# Minibinder design against a Pseudoalteromonas DUF3016 protein

The target was a DUF3016 domain-containing protein from Pseudoalteromonas.

Target sequence: MKSLKLLTLVIGLSSVGIAQAGESTVKWQDFDNYRDVRAANQSPASFEKQITINFEKHFAKLAEKLPSGYKLNVEVADLDLAGAIEFSGAKKTRVIQPFHYPQIKLSYTVTNPQGEVVNHASEVLLKDRGYLDKIKRSTSRAFYYEKRLVTNWFNSKVLSNIS

Starting minibinder sequence: DDAFDEALEAAIRDADDDRLRRQLRALRQLRRDAPDDDDNSFGVEEYTADGNTYYRFYHRVRYRDDDDDDDEVVILITYRRRRRQ

Modelled complex:
């Protein structure tokens, strides 16, 4: 008989997922409007999909730090990936140099569980002119510098303005 | 590579621009943190132009994905060696 109550408590604790974290949405514009999202050796379509998957996953991971029922809604108004595409014969390579720092322009809202806007800004320009000046972990992950730029913005402008 | 490490340490000592020195130190940290595998390589190229000696420090990063072709990014820091004479 006592094991049935313990089983009920375990089920309730297994429903800890009811304390859901915050969520995010990302609205993209036509990628042709962005400053620099040029692919190197991938097709443009494949690279744009890679960008979409990586950034949406990153925004979602950050939004999990928000309280349950909160939503972070982002529109990417411009994207200038770190570096630039350079040609060596027929081959293209993205070359990361200090003067080709990443830039992201975005608009966002944060809504609470009641749907009220509690934080917002329009056309915020994120940039990291010193992105190669800082000691950092391995850069083998795709879009490392851009993800770091987004993380720093989220911590300073989104998370810090939420209780 | 010993040649990369030796050239990089010399460039860090010799740099007279604080931002350049920070960038060279950041590259040294990337060297220390990078996995020892085929996806991460480091190199240095020396060249001469207009009586000046230059070093190009390269960090080549290859993105591995089962579905994607090899794609790579090259981090490039150029250092002009100071003339001491």
């Amino acid at each position: 008989m006592k094991s049935l109550k313990l089983l009920t408590l375990v089920i309730g604790l297994s429903s800890v997922g009811i304390a859901q974290a915050g969520e995010s949405t990302v609205k993209w514009q036509d990628f042709d409007n962005y400053r620099d999202v040029r692919a190197a050796n991938q097709s443009p379509a494949s690279f744009e999909k890679q960008i979409t998957i990586n950034f949406e996953k990153h925004f979602a991971k950050l939004a999990e730090k928000l309280p349950s029922g909160y939503k972070l809604n982002v529109e990417v108004a411009d994207l200038d990936l770190a570096g630039a595409i350079e040609f060596s014969g027929a081959k293209k390579t993205r070359v990361i140099q200090p003067f080709h720092y990443p830039q992201i322009k975005l608009s966002y809202t944060v809504t609470n569980p009641q749907g009220e806007v509690v934080n917002h800004a329009s056309e915020v320009l994120l940039k990291d002119r010193g992105y190669l000046d800082k000691i950092k972990r391995s850069t083998s992950r795709a879009f490392y510098y851009e993800k770091r730029l987004v993380t720093n913005w989220f911590n300073s402008k989104v998370l810090s303005n939420i209780s | 590579d010993d040649a990369f490490d030796e050239a990089l340490e010399a460039a860090i000592r010799d740099a007279d621009d604080d931002r350049l020195r920070r960038q060279l130190r950041a590259l040294r940290q990337l060297r220390r943190d990078a996995p020892d595998d085929d996806d991460n390589s480091f190199g240095v190229e020396e060249y001469t132009a207009d009586g000046n000696t230059y070093y190009r420090f390269y960090h080549r990063v290859r993105y591995r994905d089962d579905d994607d072709d090899d794609d790579e990014v090259v981090i490039l820091i150029t250092y002009r060696r100071r003339r001491r004479q």

All structures and binding effects here were computed rather than measured, so they may be mistaken.

1. L30→W + Y63→V + D70→H was predicted to diminish binding relative to the starting design, the initial baseline. In that baseline, L30 on the binder's second helix lay against target K136, and Y63 on its second strand rested on target R141 and A142. D70, on the third strand, only grazed target N41. The mutant could not be placed reliably on the target, so its new contacts were unknown. Tryptophan may have been too bulky at position 30, or valine too short to replace the ring at 63, but the effects could not be separated.

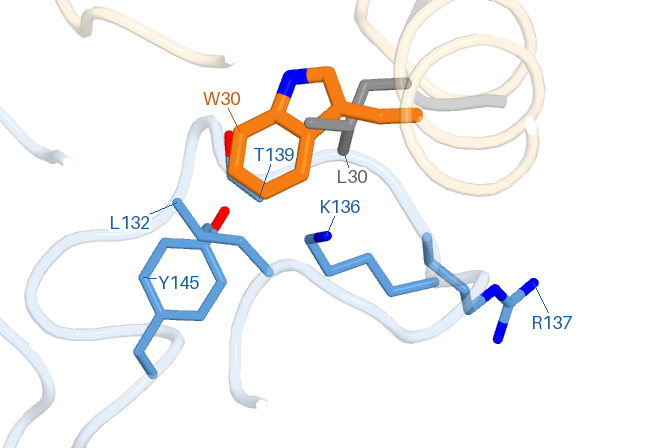
L30→W, overlaid on the baseline pose near target K136, R137 and Y145, with the old side chain in gray, the new one in orange and target residues in blue. Dashes in these pictures mark polar contacts in a single prediction; the text counts only contacts that most of the models share.

2. With L30→Y alone, the modelled interaction got weaker. The leucine's contact with target K136 had no clear replacement, since no dependable binding arrangement emerged. Tyrosine and the tryptophan of design 1 are both large, rigid aromatics, which suggested that a ring fitted poorly against this part of the target loop.

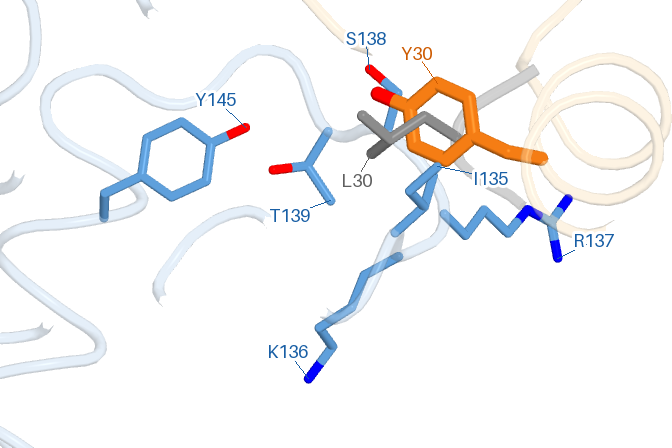
L30→Y beside the target loop from I135 to T139, with target Y145 also drawn.

3. R13→E + Q29→R + Y63→P gave a predicted loss. Binder R13, on the first helix, had made no consistent contact with the target, while Q29 on the second helix had touched target I135 and Y63 had covered target R141 and A142. The mutant's position on the target was uncertain. An arginine at 29 could have been repelled by the target's nearby K134, K136 and R137, and proline at 63 removed both an aromatic ring and a backbone NH from a strand. Neither explanation was tested in isolation here.

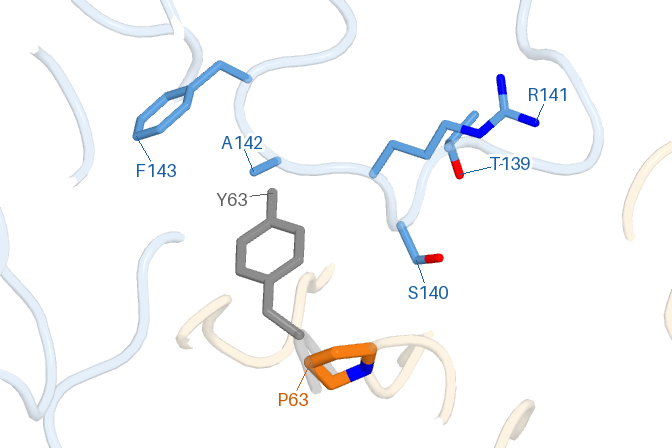
Y63→P with target S140, R141, A142 and F143.

4. V74→I was predicted to boost binding, and this design became the baseline. Position 74 lay in the binder's third strand, which paired with a strand of the target. Like the valine, the isoleucine sat against target T93 and formed backbone hydrogen bonds with target R94 and I96. Both side chains are β-branched and suit a strand, and the extra methyl group may have filled the space beside T93 a little more fully, although the unchanged partners did not establish a cause. Elsewhere, binder L30 lost its contact with target K136, and binder V61 lost its contact with target S140.

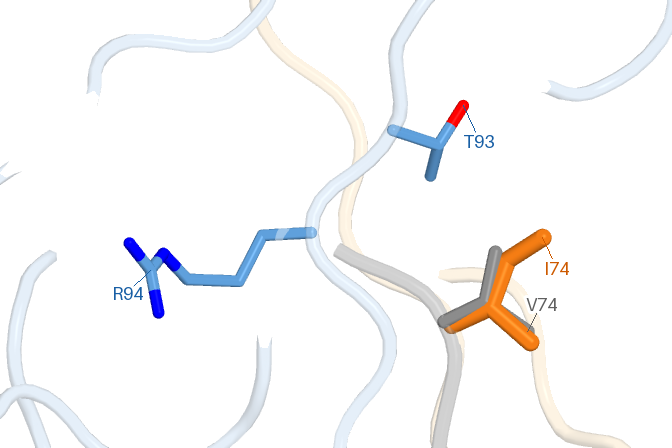
V74→I next to target T93 and R94.

5. L30→V + Y63→R + I77→L produced a large predicted loss. In the new baseline, binder L30 lay against target I135 and R137, Y63 lay against target S140 and R141, and I77 on the third strand just brushed target P98. No trustworthy model of the mutant complex was obtained. Valine has a shorter reach than leucine and is less favorable in a helix, while arginine at 63 would have brought a positive charge close to target R141. Either could have contributed, as could the change in branching at 77.

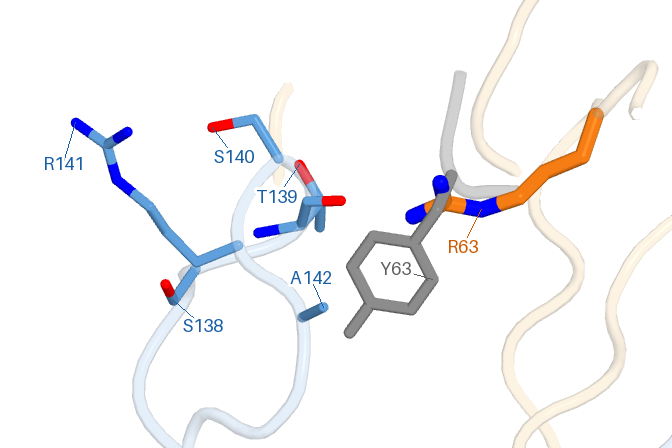
Y63→R, superimposed on the baseline pose, near target S140, R141 and A142.

6. The modelled interaction got much weaker with D69→E + E72→R + L76→F. All of these mutations fell in the binder's third strand. D69 had contacted target Q42, and E72 had sat at the fringe of target K91, T93 and R94. L76 had been more deeply involved, resting on target V95 and Q97 and making a backbone hydrogen bond with target I96. The mutant had no well-defined placement. Reversing the charge at 72 beside a lysine and an arginine was one plausible cause, and crowding the strand pairing with phenylalanine was another.

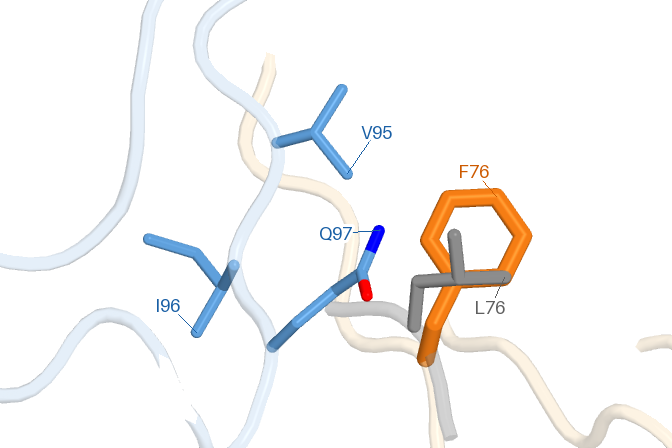
L76→F against target V95, I96 and Q97.

7. Y63→P, this time on its own, was predicted to be deleterious. The tyrosine had lain against target S140 and R141, and with proline the complex could not be modelled with confidence. Proline offers little surface to replace the ring and tends to distort a β-strand, so the mutation may have harmed the binder's fold as well as this contact. It could therefore have accounted for the loss in design 3, without clearing the other mutations there.

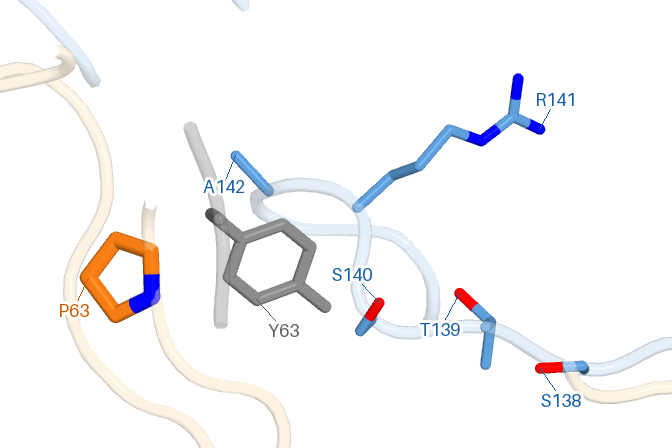
Y63→P near the target segment from S138 to A142.

8. L76→T was predicted to diminish binding sharply. Threonine suits a strand and could in principle have kept the backbone hydrogen bond to target I96, yet no reliable bound arrangement was found. It is shorter and more polar than leucine, so the likely problem was lost hydrophobic contact with target V95 and Q97. Together with the phenylalanine in design 6, it hinted that this position needed a nonpolar side chain of about leucine's size, though only threonine was tested alone.

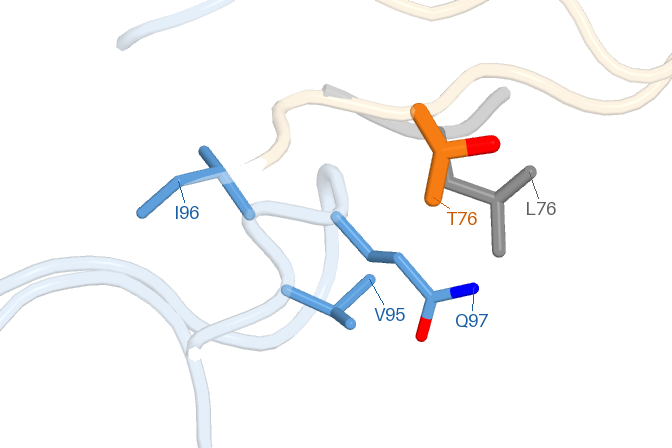
L76→T with target V95, I96 and Q97.

9. Q23→Y also gave a large predicted loss. From the binder's second helix, Q23 had nestled against target P98 and L132 while hydrogen-bonding to target D133. The tyrosine variant's placement was too uncertain to show new contacts. Glutamine's slim, flexible chain seemed well suited to passing nonpolar neighbors and delivering an amide to the aspartate, a geometry that a bulky ring probably could not reproduce.

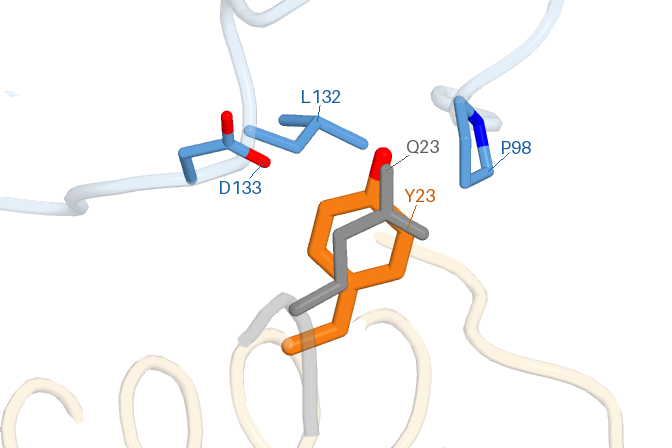
Q23→Y among target P98, L132 and D133.

10. A26→L + D68→Q + I75→W was predicted to be strongly deleterious. Binder A26, on the second helix, had touched target I135, and I75 on the third strand had contacted both target I96 and I135. D68, on the same strand, had no persistent target partner. The mutant did not settle into a credible complex. Enlarging two side chains that both faced I135 may have overfilled the space between binder and target, but neither was tried separately.

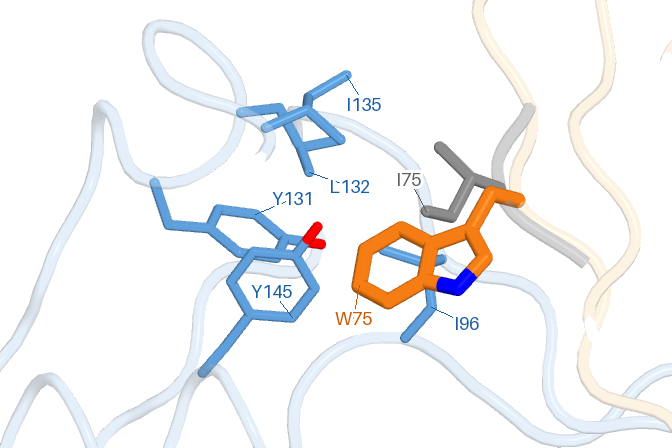
I75→W, laid onto the baseline pose, near target I96, L132, I135 and Y145.

11. Q29→Y + D70→G + D71→E yielded a large predicted gain and was carried forward as the baseline. Binder Q29 had lacked a stable target contact in the previous baseline, whereas Y29 lay along target I135 and K136 and hydrogen-bonded to target R137. Tyrosine suits such a surface, with a ring to cover aliphatic side chains and a polar group for hydrogen bonding. In the third strand, position 70 had no lasting contact before or after, and position 71 stayed peripheral, moving from the edge of target A40, N41 and Q42 to that of Q42 and F47. The second helix also changed its grip. Binder R19 gained a hydrogen bond to the backbone of target R129, L30 came to rest on target S138, and the backbone of D33 hydrogen-bonded to S138. Meanwhile, binder A26 lost its close contact with target I135, and L30 and P35 drew away from target R137. The contacts made Y29 the most obvious candidate for the gain, but the mutations at 70 and 71 could have helped indirectly, and no design separated them.

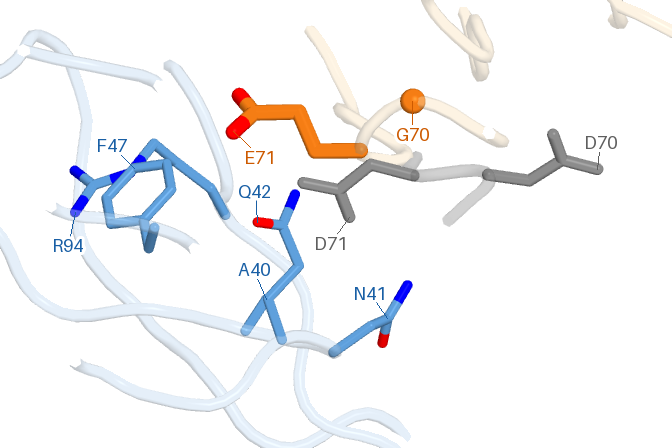
D70→G and D71→E near target A40, N41, Q42, F47 and R94.

12. R22→Y made the modelled interaction much weaker. The arginine, on the binder's second helix, had formed a salt bridge with target D133. Tyrosine still touched D133 but could not supply the opposing charge. Farther along the helix, binder L30 lost its contact with target S138, and D33 lost hydrogen bonds to the same serine. New contacts from binder V73 to target R94 and from binder I75 to target Y145 did not compensate. The salt bridge thus appeared to help hold the length of the helix against the target loop.

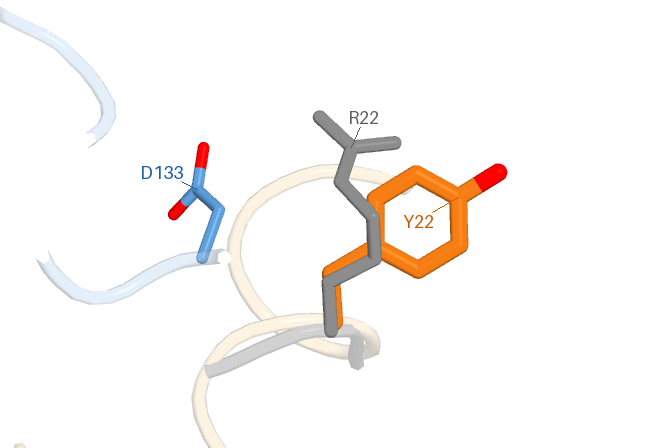
R22→Y beside target D133.

13. A large predicted loss followed R19→L + D33→E + P35→Q. Binder R19 had made a salt bridge with target D133 and a hydrogen bond to the backbone of target R129, while leucine only skimmed D133. At the far end of the same helix, D33 had held target S138 through both side-chain and backbone hydrogen bonds. The longer glutamate kept the charge but merely grazed target K136. In the binder's following loop, the faint contact of P35 with target S138 disappeared with glutamine. Binder Y29 also lost its hydrogen bond to target R137, and although E71 gained a contact and a hydrogen bond with target A40, this was not enough. Polar anchors had gone from both ends of the helix, so the loss could not be assigned to one mutation.

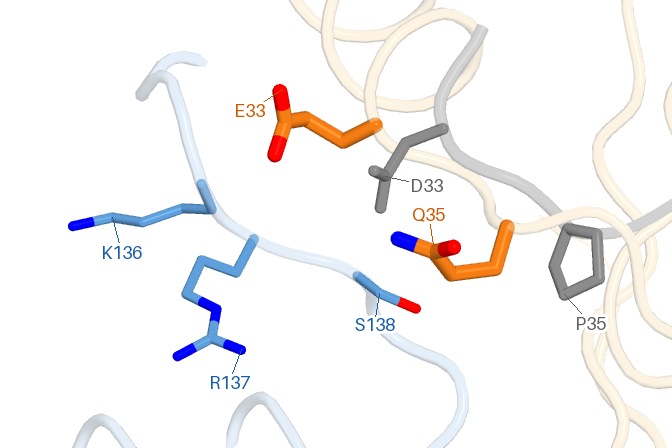
D33→E and P35→Q with target K136, R137 and S138.

14. Y63→F was predicted to diminish binding greatly. Phenylalanine rested on target S140, R141 and A142 just as tyrosine had, and no target hydrogen bond had been seen for the missing hydroxyl, so the local contacts did not explain the result. The differences lay elsewhere: binder Y29 lost its hydrogen bond to target R137, and L30 and the D33 backbone lost their hold on target S138, while binder V73 picked up target R94. The hydroxyl may have influenced how the binder sat against the loop. Whatever the cause, keeping an aromatic ring at 63 was not sufficient.

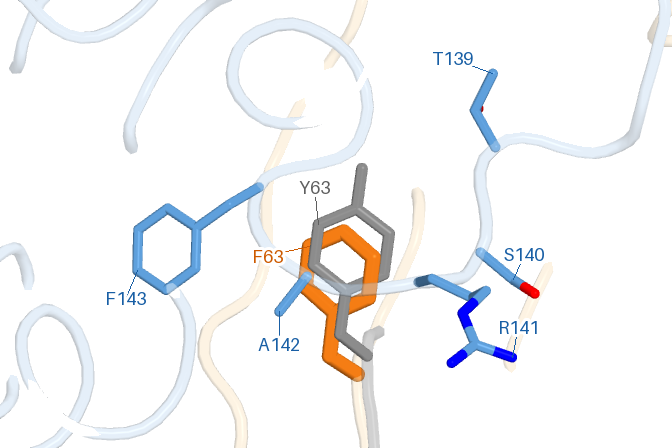
Y63→F against target S140, R141 and A142.

15. With Q23→L + A26→Q + V73→Y, the modelled interaction became far weaker. Binder L23 kept the contacts with target P98 and L132 but could not make the glutamine's hydrogen bond to target D133. The other two side chains reached more of the target. Q26 met D133 and I135, which alanine had scarcely touched, and Y73 added R94 to the valine's contact with I96. Binder D65 also gained a hydrogen bond to target N54. However, binder R22 no longer lay closely against target D133, Y29 lost its hydrogen bond to target R137, and D33 loosened from target S138. The added contacts seemed a poor trade for this polar network, though the share of each mutation was unknown.

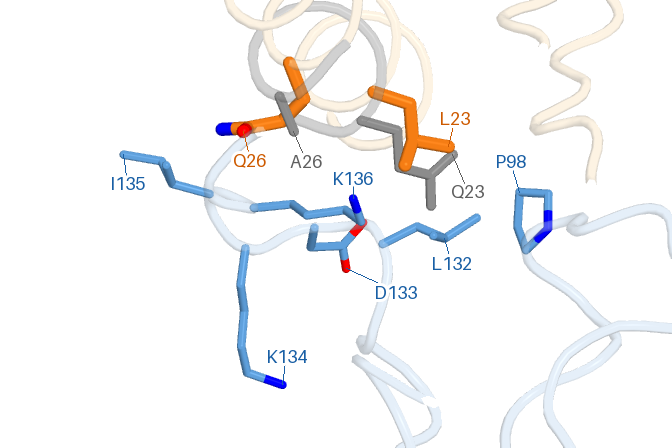
Q23→L and A26→Q near target P98, L132, D133 and I135.

16. R19→W was predicted to be highly deleterious. It removed the arginine that linked the binder's second helix to the side chain of target D133 and the backbone of target R129, and the resulting complex was too uncertain to interpret. Tryptophan, like the leucine in design 13, is uncharged and lacks the guanidinium group that served both partners. This supported a need for arginine's charge and reach at 19, although the ring's bulk may have added to the loss.

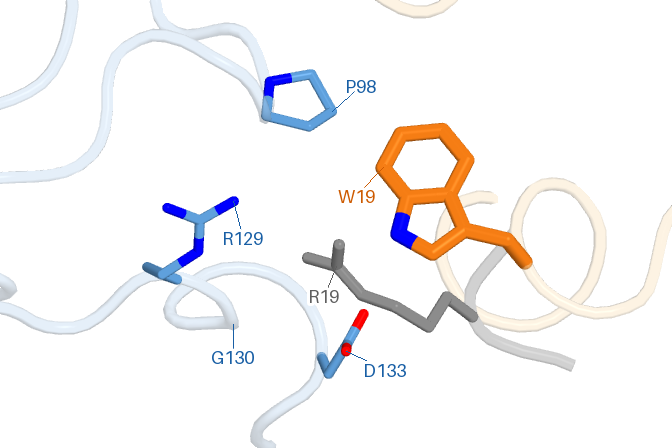
R19→W near target P98, R129, G130 and D133.

The best design overall was design 11, which carried Q29→Y + D70→G + D71→E + V74→I relative to the start. It was predicted to bind far more strongly than the starting design, and its interface was modelled with confidence.

Final minibinder sequence: DDAFDEALEAAIRDADDDRLRRQLRALRYLRRDAPDDDDNSFGVEEYTADGNTYYRFYHRVRYRDDDDDGEEVIILITYRRRRRQ

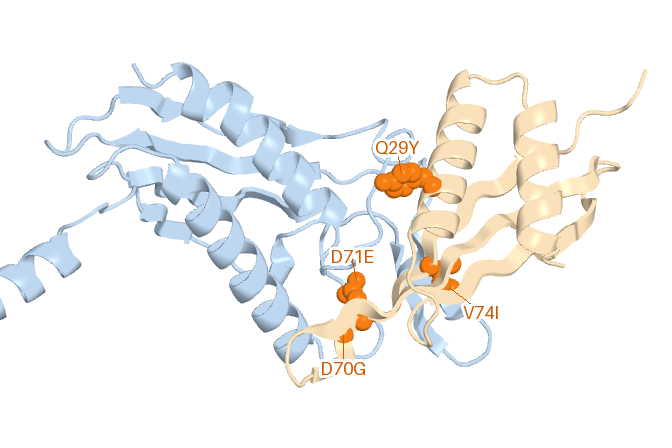
The whole final complex, with the target in pale blue, the binder in pale orange and the side chains that differ from the start as orange spheres.

The predictions favored a binder that paired a strand with the target's R94–I96 segment and laid a helix along its R129–S138 loop. On the binder's strand, positions 74 and 76 supplied the backbone hydrogen bonds, and medium-sized aliphatic side chains from 73 to 77 covered target T93, V95, I96, Q97 and P98. Isoleucine was preferred to valine at 74, and leucine to threonine at 76. Binder E72 added a salt bridge with target K91, which argued for keeping a negative charge there.

On the binder's helix, the predictions favored arginines at 19 and 22 and a glutamine at 23, all converging on target D133. Farther along, the best model had Y29 against target I135, K136 and R137, with L30 and the short, acidic D33 holding target S138, although the evidence for Y29 and D33 came only from combined mutations. On the binder's second strand, position 63 favored tyrosine against target S140–A142, with even phenylalanine disfavored.

The changes to avoid, according to these predictions, were aromatic replacements at binder positions 19, 22, 23 and 30, a small polar residue at 76, and proline or loss of the hydroxyl at 63. Extra bulk at 26, 73, 75 and 76 appeared only in combinations predicted to weaken binding, so it remained suspect but unproven. New peripheral contacts did not make up for loosening the helix from target D133, R137 and S138.